The target is bacterial NADH-quinone oxidoreductase subunit C.

Target sequence: MEEQPTTDNSEYIILKIAKILEDKFSGCIDGEVHSDFIQLKPEKWFEISKFLKEDPDTYFDSLQCNTGFDLGDGLLESRYNLHSMKHLHSIEIRIKVNIDNPDIPSVESVWRVADWFERETYDMFGINFTGHRDLRRILLPEDWDGWPLRKDYEEQETYHGIVVPKVKEGWE

Starting minibinder sequence: MSELEKKFKELEEILDKDPEEYAKRSDEVFDIIAEENKWEEFMPKMLQLRGKVLEYIRKNKIPSEELKKQIELFRKYIGRYMN

All structures and binding outcomes here are computed predictions, and none comes from an assay.

Q: The starting binder, the first parent, has no reliable pose, so its loop residue Arg80 has no known partner. Is the predicted effect of glutamine in place of Arg80 on affinity positive, negative, or null?

A: Essentially null. The variant also lacks a reliable pose, and the parent stays.

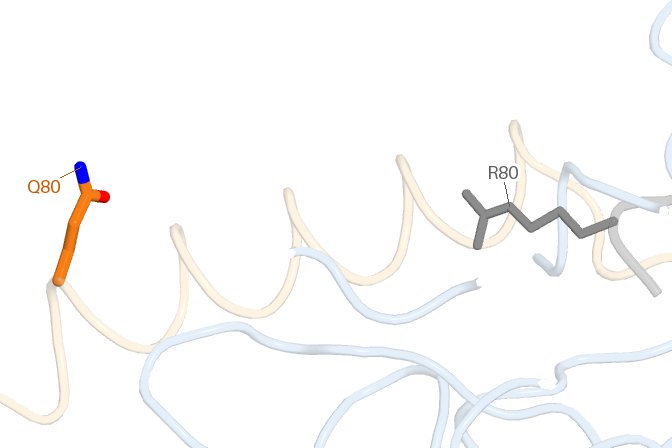
Glutamine (orange) replaces binder Arg80 (gray), with no target residue (blue in close-ups) near enough to draw. These views use one predicted model apiece and draw its polar contacts as dashes; the text counts only contacts that most of the models share.

Q: Binder Met46 and Arg50, in helix 3, have no established contacts either. True or false: with lysine in place of Met46 and tyrosine in place of Arg50, predicted binding falls below the parent's.

A: True, so the pair is dropped. Neither design docks convincingly, leaving no contacts to explain the decline.

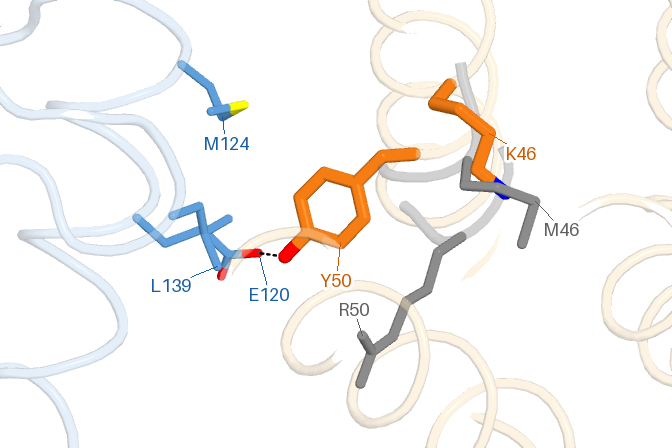
Lys46 and Tyr50, shown with target Glu120, Met124 and Leu139.

Q: Binder Phe74, in helix 4, likewise has no assigned partner. Tell me if leucine in its place compromises predicted binding.

A: It doesn't; it strengthens it, and this variant becomes the parent. Leu74 makes no steady contact with the target, so the reason is unclear.

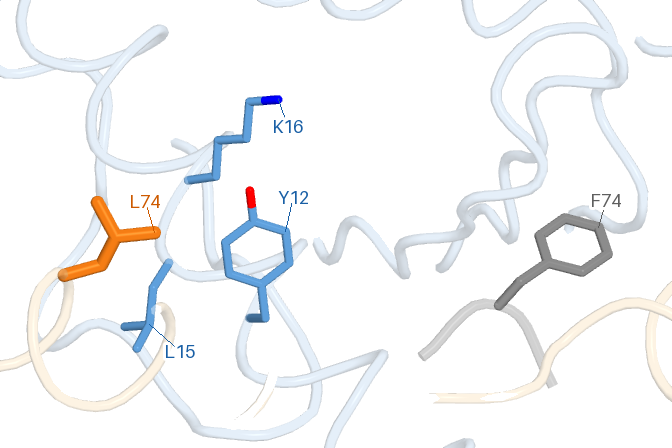
Leucine in place of Phe74, shown with target Tyr12, Leu15 and Lys16.

Q: Binder Glu66 and Gln70 (helix 4) and Gly79 (a loop) have no steady hold on the target. What is the predicted effect of aspartate in place of Glu66, tyrosine in place of Gln70 and phenylalanine in place of Gly79?

A: Positive, and all are carried forward. In a shifted pose, Asp66 lies against target Phe69 and forms a salt bridge with Arg79. Tyr70 meets target Thr67, Phe125 and Leu149 and hydrogen-bonds to Glu120, while Phe79 finds no steady partner. Tyrosine plausibly suits a greasy patch with a polar edge, though no mutation is tested alone.

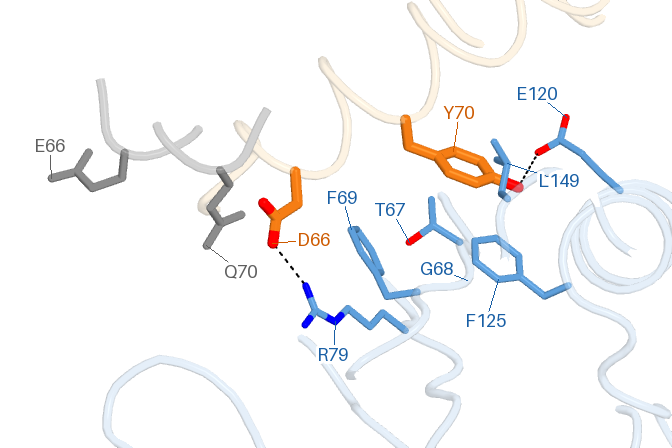
Asp66 and Tyr70, shown with target Thr67, Phe69, Arg79, Glu120, Phe125 and Leu149.

Q: Binder Tyr22 rests on target Met85, Asn37 hydrogen-bonds to target Arg136, and Ile78 touches target Leu139. True or false: serine in place of Tyr22, glutamine in place of Asn37 and arginine in place of Ile78 weaken predicted binding.

A: True, and greatly; the variant has no dependable pose and is discarded. Losing an aromatic ring and putting charge beside a leucine could each contribute.

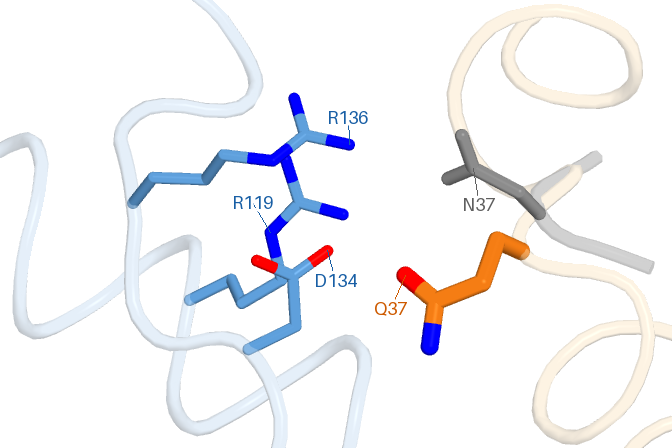
Glutamine in place of Asn37, shown with target Arg119, Asp134 and Arg136.

Q: Binder Ala34 touches target Asp115, Glu40 forms salt bridges with target Arg119 and Arg136, and Leu67 contacts target Cys65. Does predicted binding suffer with phenylalanine in place of Ala34, serine in place of Glu40 and tyrosine in place of Leu67?

A: Yes, and the parent stays. Phe34 adds contact with target Arg133 and Asp134, and Tyr67 with Thr67, but Ser40 holds nothing steadily. The lost salt bridges may outweigh the extra packing.

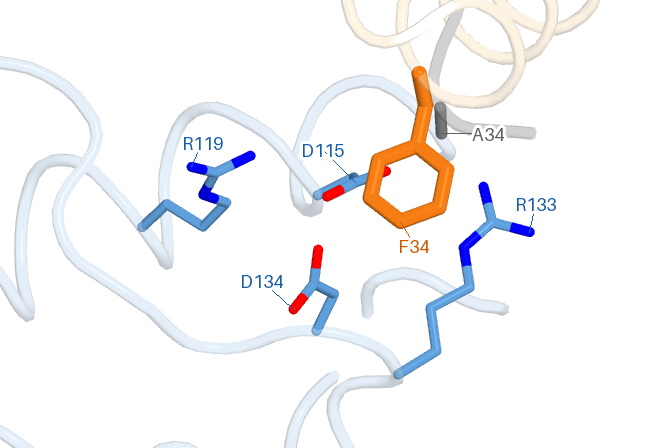
Phenylalanine in place of Ala34, shown with target Asp115, Arg133 and Asp134.

Q: Binder Asp31 pairs with target Arg112 and Arg133, while Tyr70 sits on target Thr67, Phe125 and Leu149 and bonds to Glu120. Is the predicted effect of tryptophan in place of Asp31 and arginine in place of Tyr70 positive, negative, or null?

A: Strongly negative, with no credible pose, so neither is kept. Removing an acid from the arginines or putting charge on a greasy patch could be responsible.

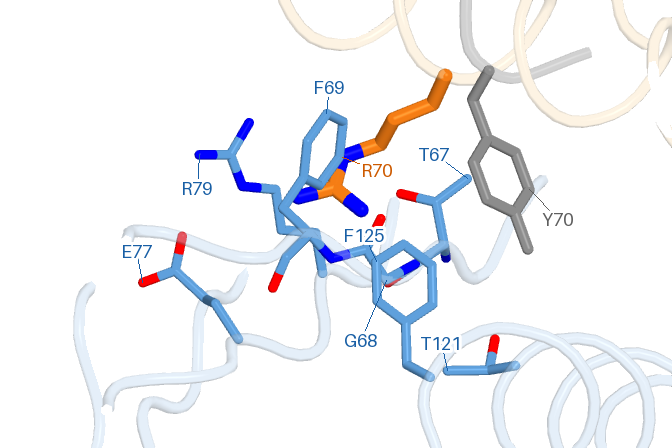
Arginine in place of Tyr70, overlaid on the parent's pose near target Thr67, Phe69 and Phe125.

Q: Binder Met46 leans on target Trp116. True or false: with glutamate in its place, the binder is predicted to bind less well.

A: False; it binds about as well, and the parent is retained. Glu46 touches target Val113 and Trp116 and hydrogen-bonds to the latter. The pose shifts, with gains and losses that may cancel: binder Arg50, for example, gives up its salt bridge to target Glu120 but reaches Gln64.

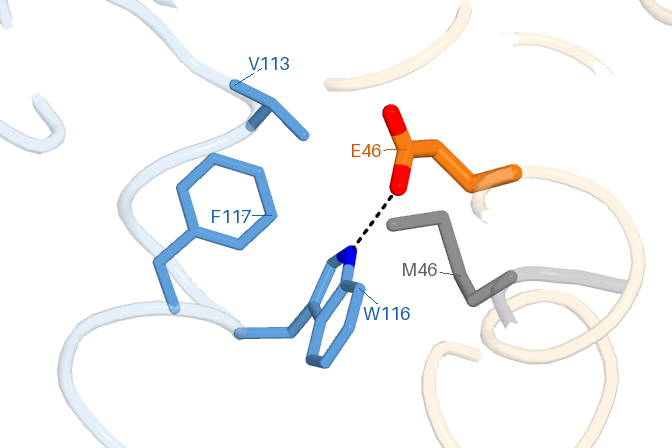
Glutamate in place of Met46, shown with target Val113, Trp116 and Phe117.

Q: Binder Glu40, in helix 3, pairs with target Arg119 and Arg136. Tell me if tryptophan in place of Glu40, on its own, compromises predicted binding.

A: Yes, severely; no reliable pose remains, and the mutation is dropped. A bulky neutral ring cannot form salt bridges, which suggests that these arginines need an acidic partner.

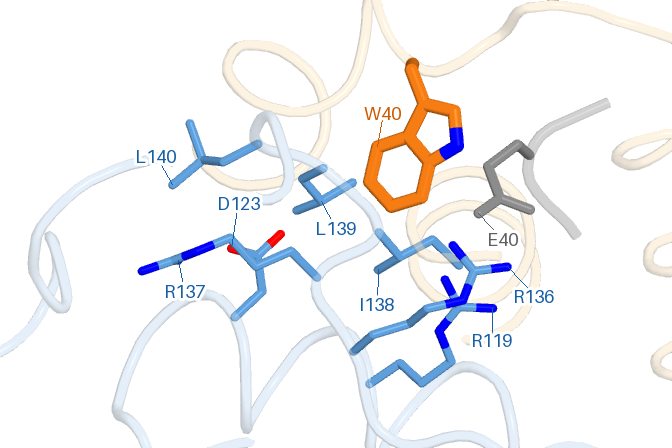
Tryptophan in place of Glu40, overlaid on the parent's pose near target Arg119, Arg136 and Ile138.

Q: Binder Glu20 touches target Met85 and Lys86, Asp66 engages target Phe69 and Arg79, and Tyr81 rests on target Pro141. What is the predicted effect of glutamine in place of Glu20, glutamate in place of Asp66 and phenylalanine in place of Tyr81?

A: Sharply negative, and the parent stays. These conservative mutations remove a charge, lengthen an acid and delete a hydroxyl, but with no trustworthy pose the cause is unresolved.

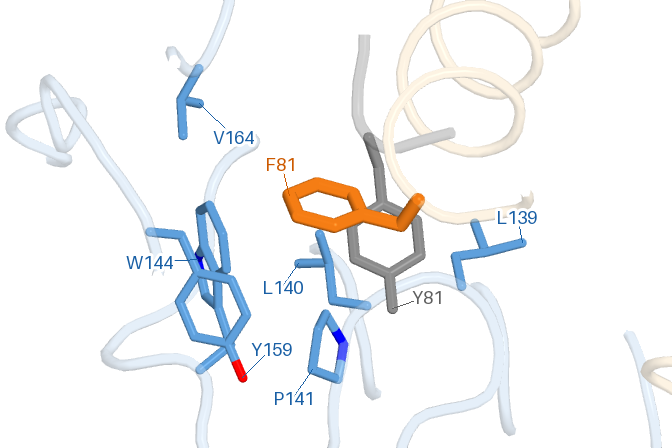
Phenylalanine in place of Tyr81, shown with target Leu139, Leu140 and Pro141.

Q: Binder Tyr81 lies in a loop, against target Pro141. True or false: lysine in its place lowers predicted affinity.

A: False; affinity is about the same, and the parent is unchanged. The pose moves and Lys81 has no steady partner, so the ring's contact seems dispensable.

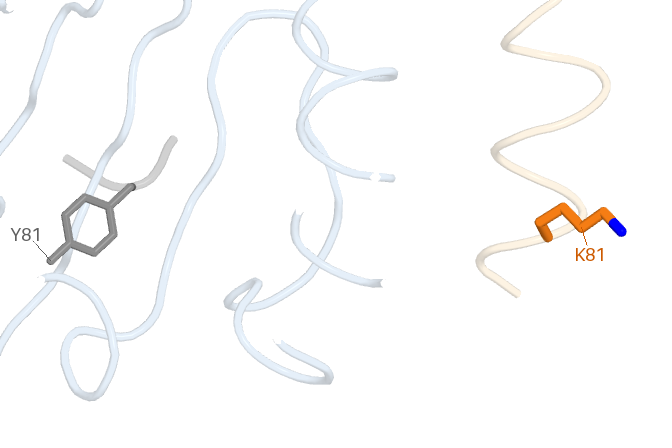
Lysine in place of Tyr81, with no target residue close enough to draw.

Q: Binder Tyr22 contacts target Met85, Asn37 bonds to target Arg136, and Val53 touches target Gln64. Is predicted binding compromised by isoleucine in place of Tyr22, tryptophan in place of Asn37 and asparagine in place of Val53?

A: Yes, badly, and the variant, now without a convincing pose, is set aside. Both variants that alter Tyr22 and Asn37 fare poorly, hinting that at least one of them matters, though each variant carries another mutation.

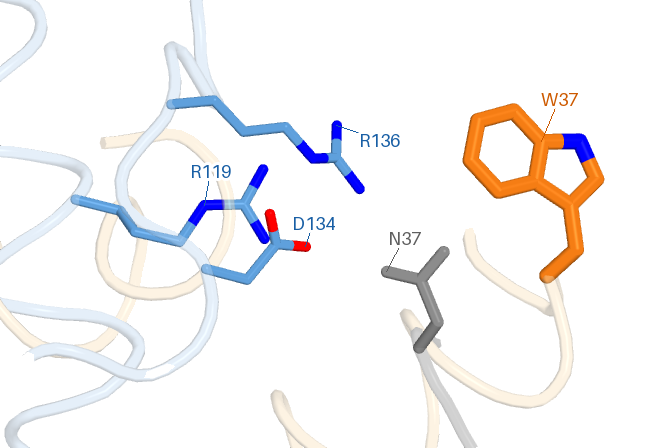
Tryptophan in place of Asn37, overlaid on the parent's pose near target Arg119, Asp134 and Arg136.

Q: Binder Glu35 (helix 2) forms a salt bridge with target Arg133, and Met43 (helix 3) touches target Leu139. Is the predicted effect of lysine in place of Glu35 and phenylalanine in place of Met43 positive, negative, or null?

A: Positive, making this the new parent. Lys35 only grazes target Arg133, but Phe43 spans target Trp116 and Leu139, and binder Tyr77 gains contact with target Leu149. Better hydrophobic packing may outweigh the lost bridge, although the mutations are not separated.

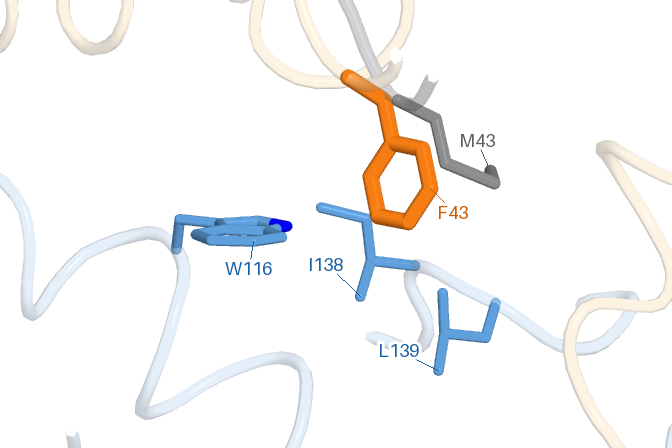
Phenylalanine in place of Met43, shown with target Trp116, Ile138 and Leu139.

Q: Binder Lys35 brushes target Arg133, and Glu40 still pairs with target Arg119 and Arg136. True or false: serine in place of Lys35 and tyrosine in place of Glu40 reduce predicted binding.

A: True, so neither is adopted. Ser35 hydrogen-bonds to target Arg133 and binder Lys76 reaches target Val167, but Tyr40 has no steady contact. As with serine and tryptophan at position 40, the missing negative charge is a likely cause.

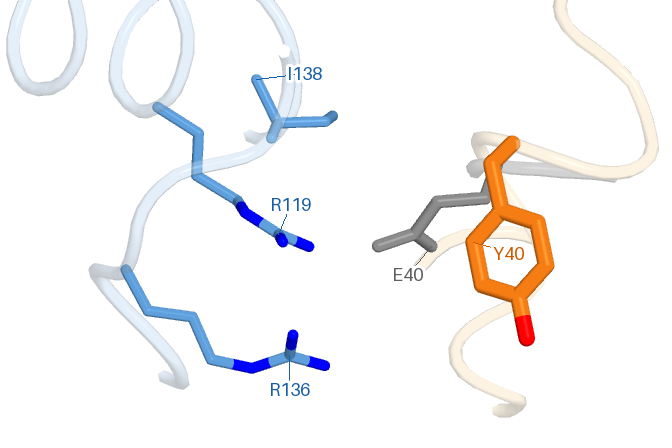
Tyrosine in place of Glu40, shown with target Arg119, Arg136 and Ile138.

Q: Binder Asp31 pairs with target Arg112, Ala34 touches target Asp115, and Asp66 pairs with target Arg79. Tell me if glutamine in place of Asp31, lysine in place of Ala34 and tyrosine in place of Asp66 compromise predicted binding.

A: Yes, heavily; the pose becomes unreliable and the parent stays. Stripping acids away from target arginines is a plausible reason, and lysine may also crowd alanine's spot.

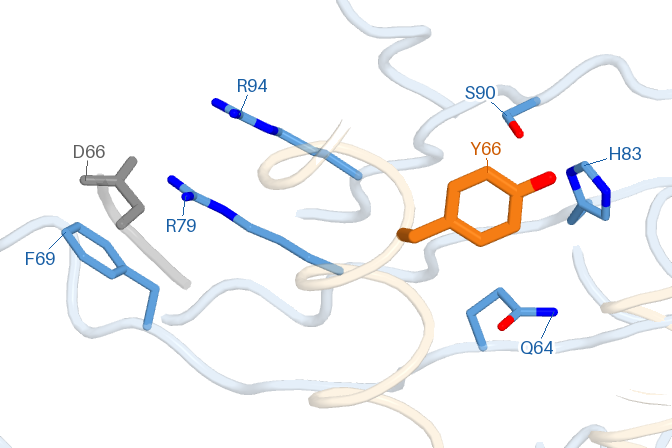
Tyrosine in place of Asp66, overlaid on the parent's pose near target Phe69, Arg79 and Arg94.

Q: Binder Asn60, late in helix 3, touches target Thr6. What is the predicted effect of tyrosine in its place?

A: Strongly positive, and the variant becomes the parent. Tyr60 settles against target His83 and Leu88, while binder Lys61 gains contact with target Ser10 and Ser90 and a hydrogen bond to the Asp36 backbone. The broad ring probably covers surface that asparagine cannot, anchoring this end of the helix.

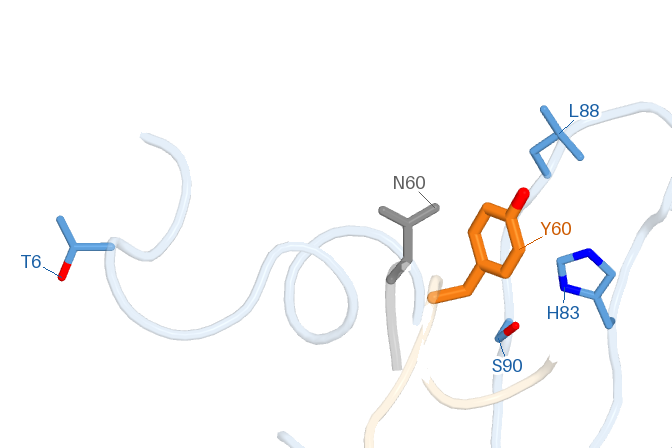
Tyrosine in place of Asn60, shown with target Thr6, His83, Leu88 and Ser90.

Q: Binder Arg80 now skims target Leu139, Leu140 and Pro141. True or false: with asparagine in its place, predicted binding is weaker.

A: False; it is much the same, and the parent stays. Asn80 touches target Pro165 instead, and this loop position appears to contribute little.

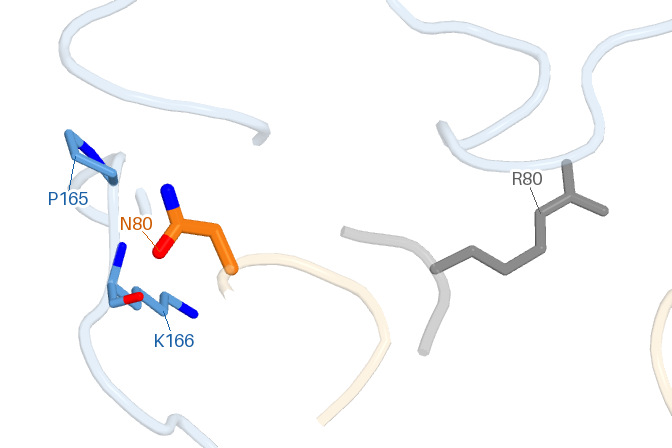
Asparagine in place of Arg80, shown with target Pro165 and Lys166.

Q: Binder Phe30, in helix 2, lies against target Arg112 and Val113. Does lysine in its place compromise predicted binding?

A: Yes, drastically; no dependable pose is found, and the mutation is rejected. Lysine likely sacrifices the ring's packing while bringing positive charge next to an arginine.

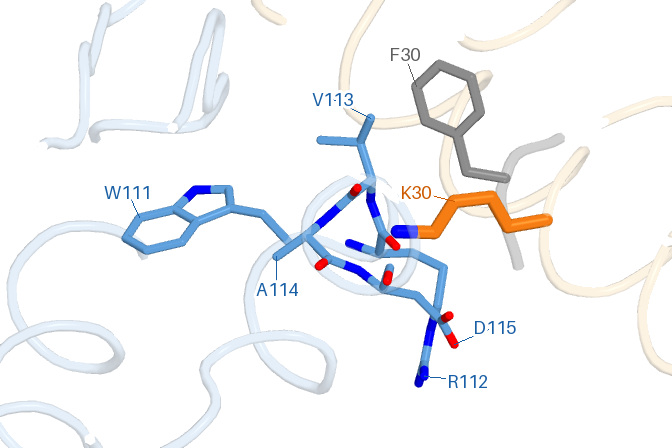
Lysine in place of Phe30, overlaid on the parent's pose near target Trp111, Arg112 and Val113.

The best design overall carries Lys35, Phe43, Tyr60, Asp66, Tyr70, Leu74 and Phe79. It has a confidently modelled interface and is predicted to bind far better than the start.

Final sequence: MSELEKKFKELEEILDKDPEEYAKRSDEVFDIIAKENKWEEFFPKMLQLRGKVLEYIRKYKIPSEDLKKYIELLRKYIFRYMN

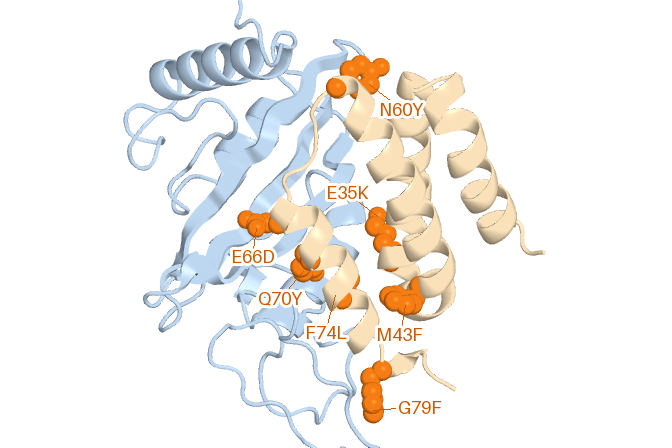
The final complex, with the target pale blue, the binder pale orange and mutated side chains as orange spheres.

The predictions favor a binder that offers rings to this target's hydrophobic patches and acids to its arginines. Single mutations give the clearest support to Tyr60 on target His83 and Leu88, Phe30 on target Arg112 and Val113, and Glu40 between target Arg119 and Arg136. Leucine is also preferred to phenylalanine at binder position 74, and ends up against target Met124 and Leu139.

Combined mutations suggest keeping Phe43 on target Trp116 and Leu139, Tyr70 on target Phe125 and Leu149 with its bond to Glu120, and Asp31 and Asp66 opposite target Arg112 and Arg79. Binder positions 46, 80 and 81 tolerate the single mutations tried. The predictions disfavor neutralizing Glu40, even in exchange for a large ring, putting positive charge at position 30, and replacing Tyr22 and Asn37 together.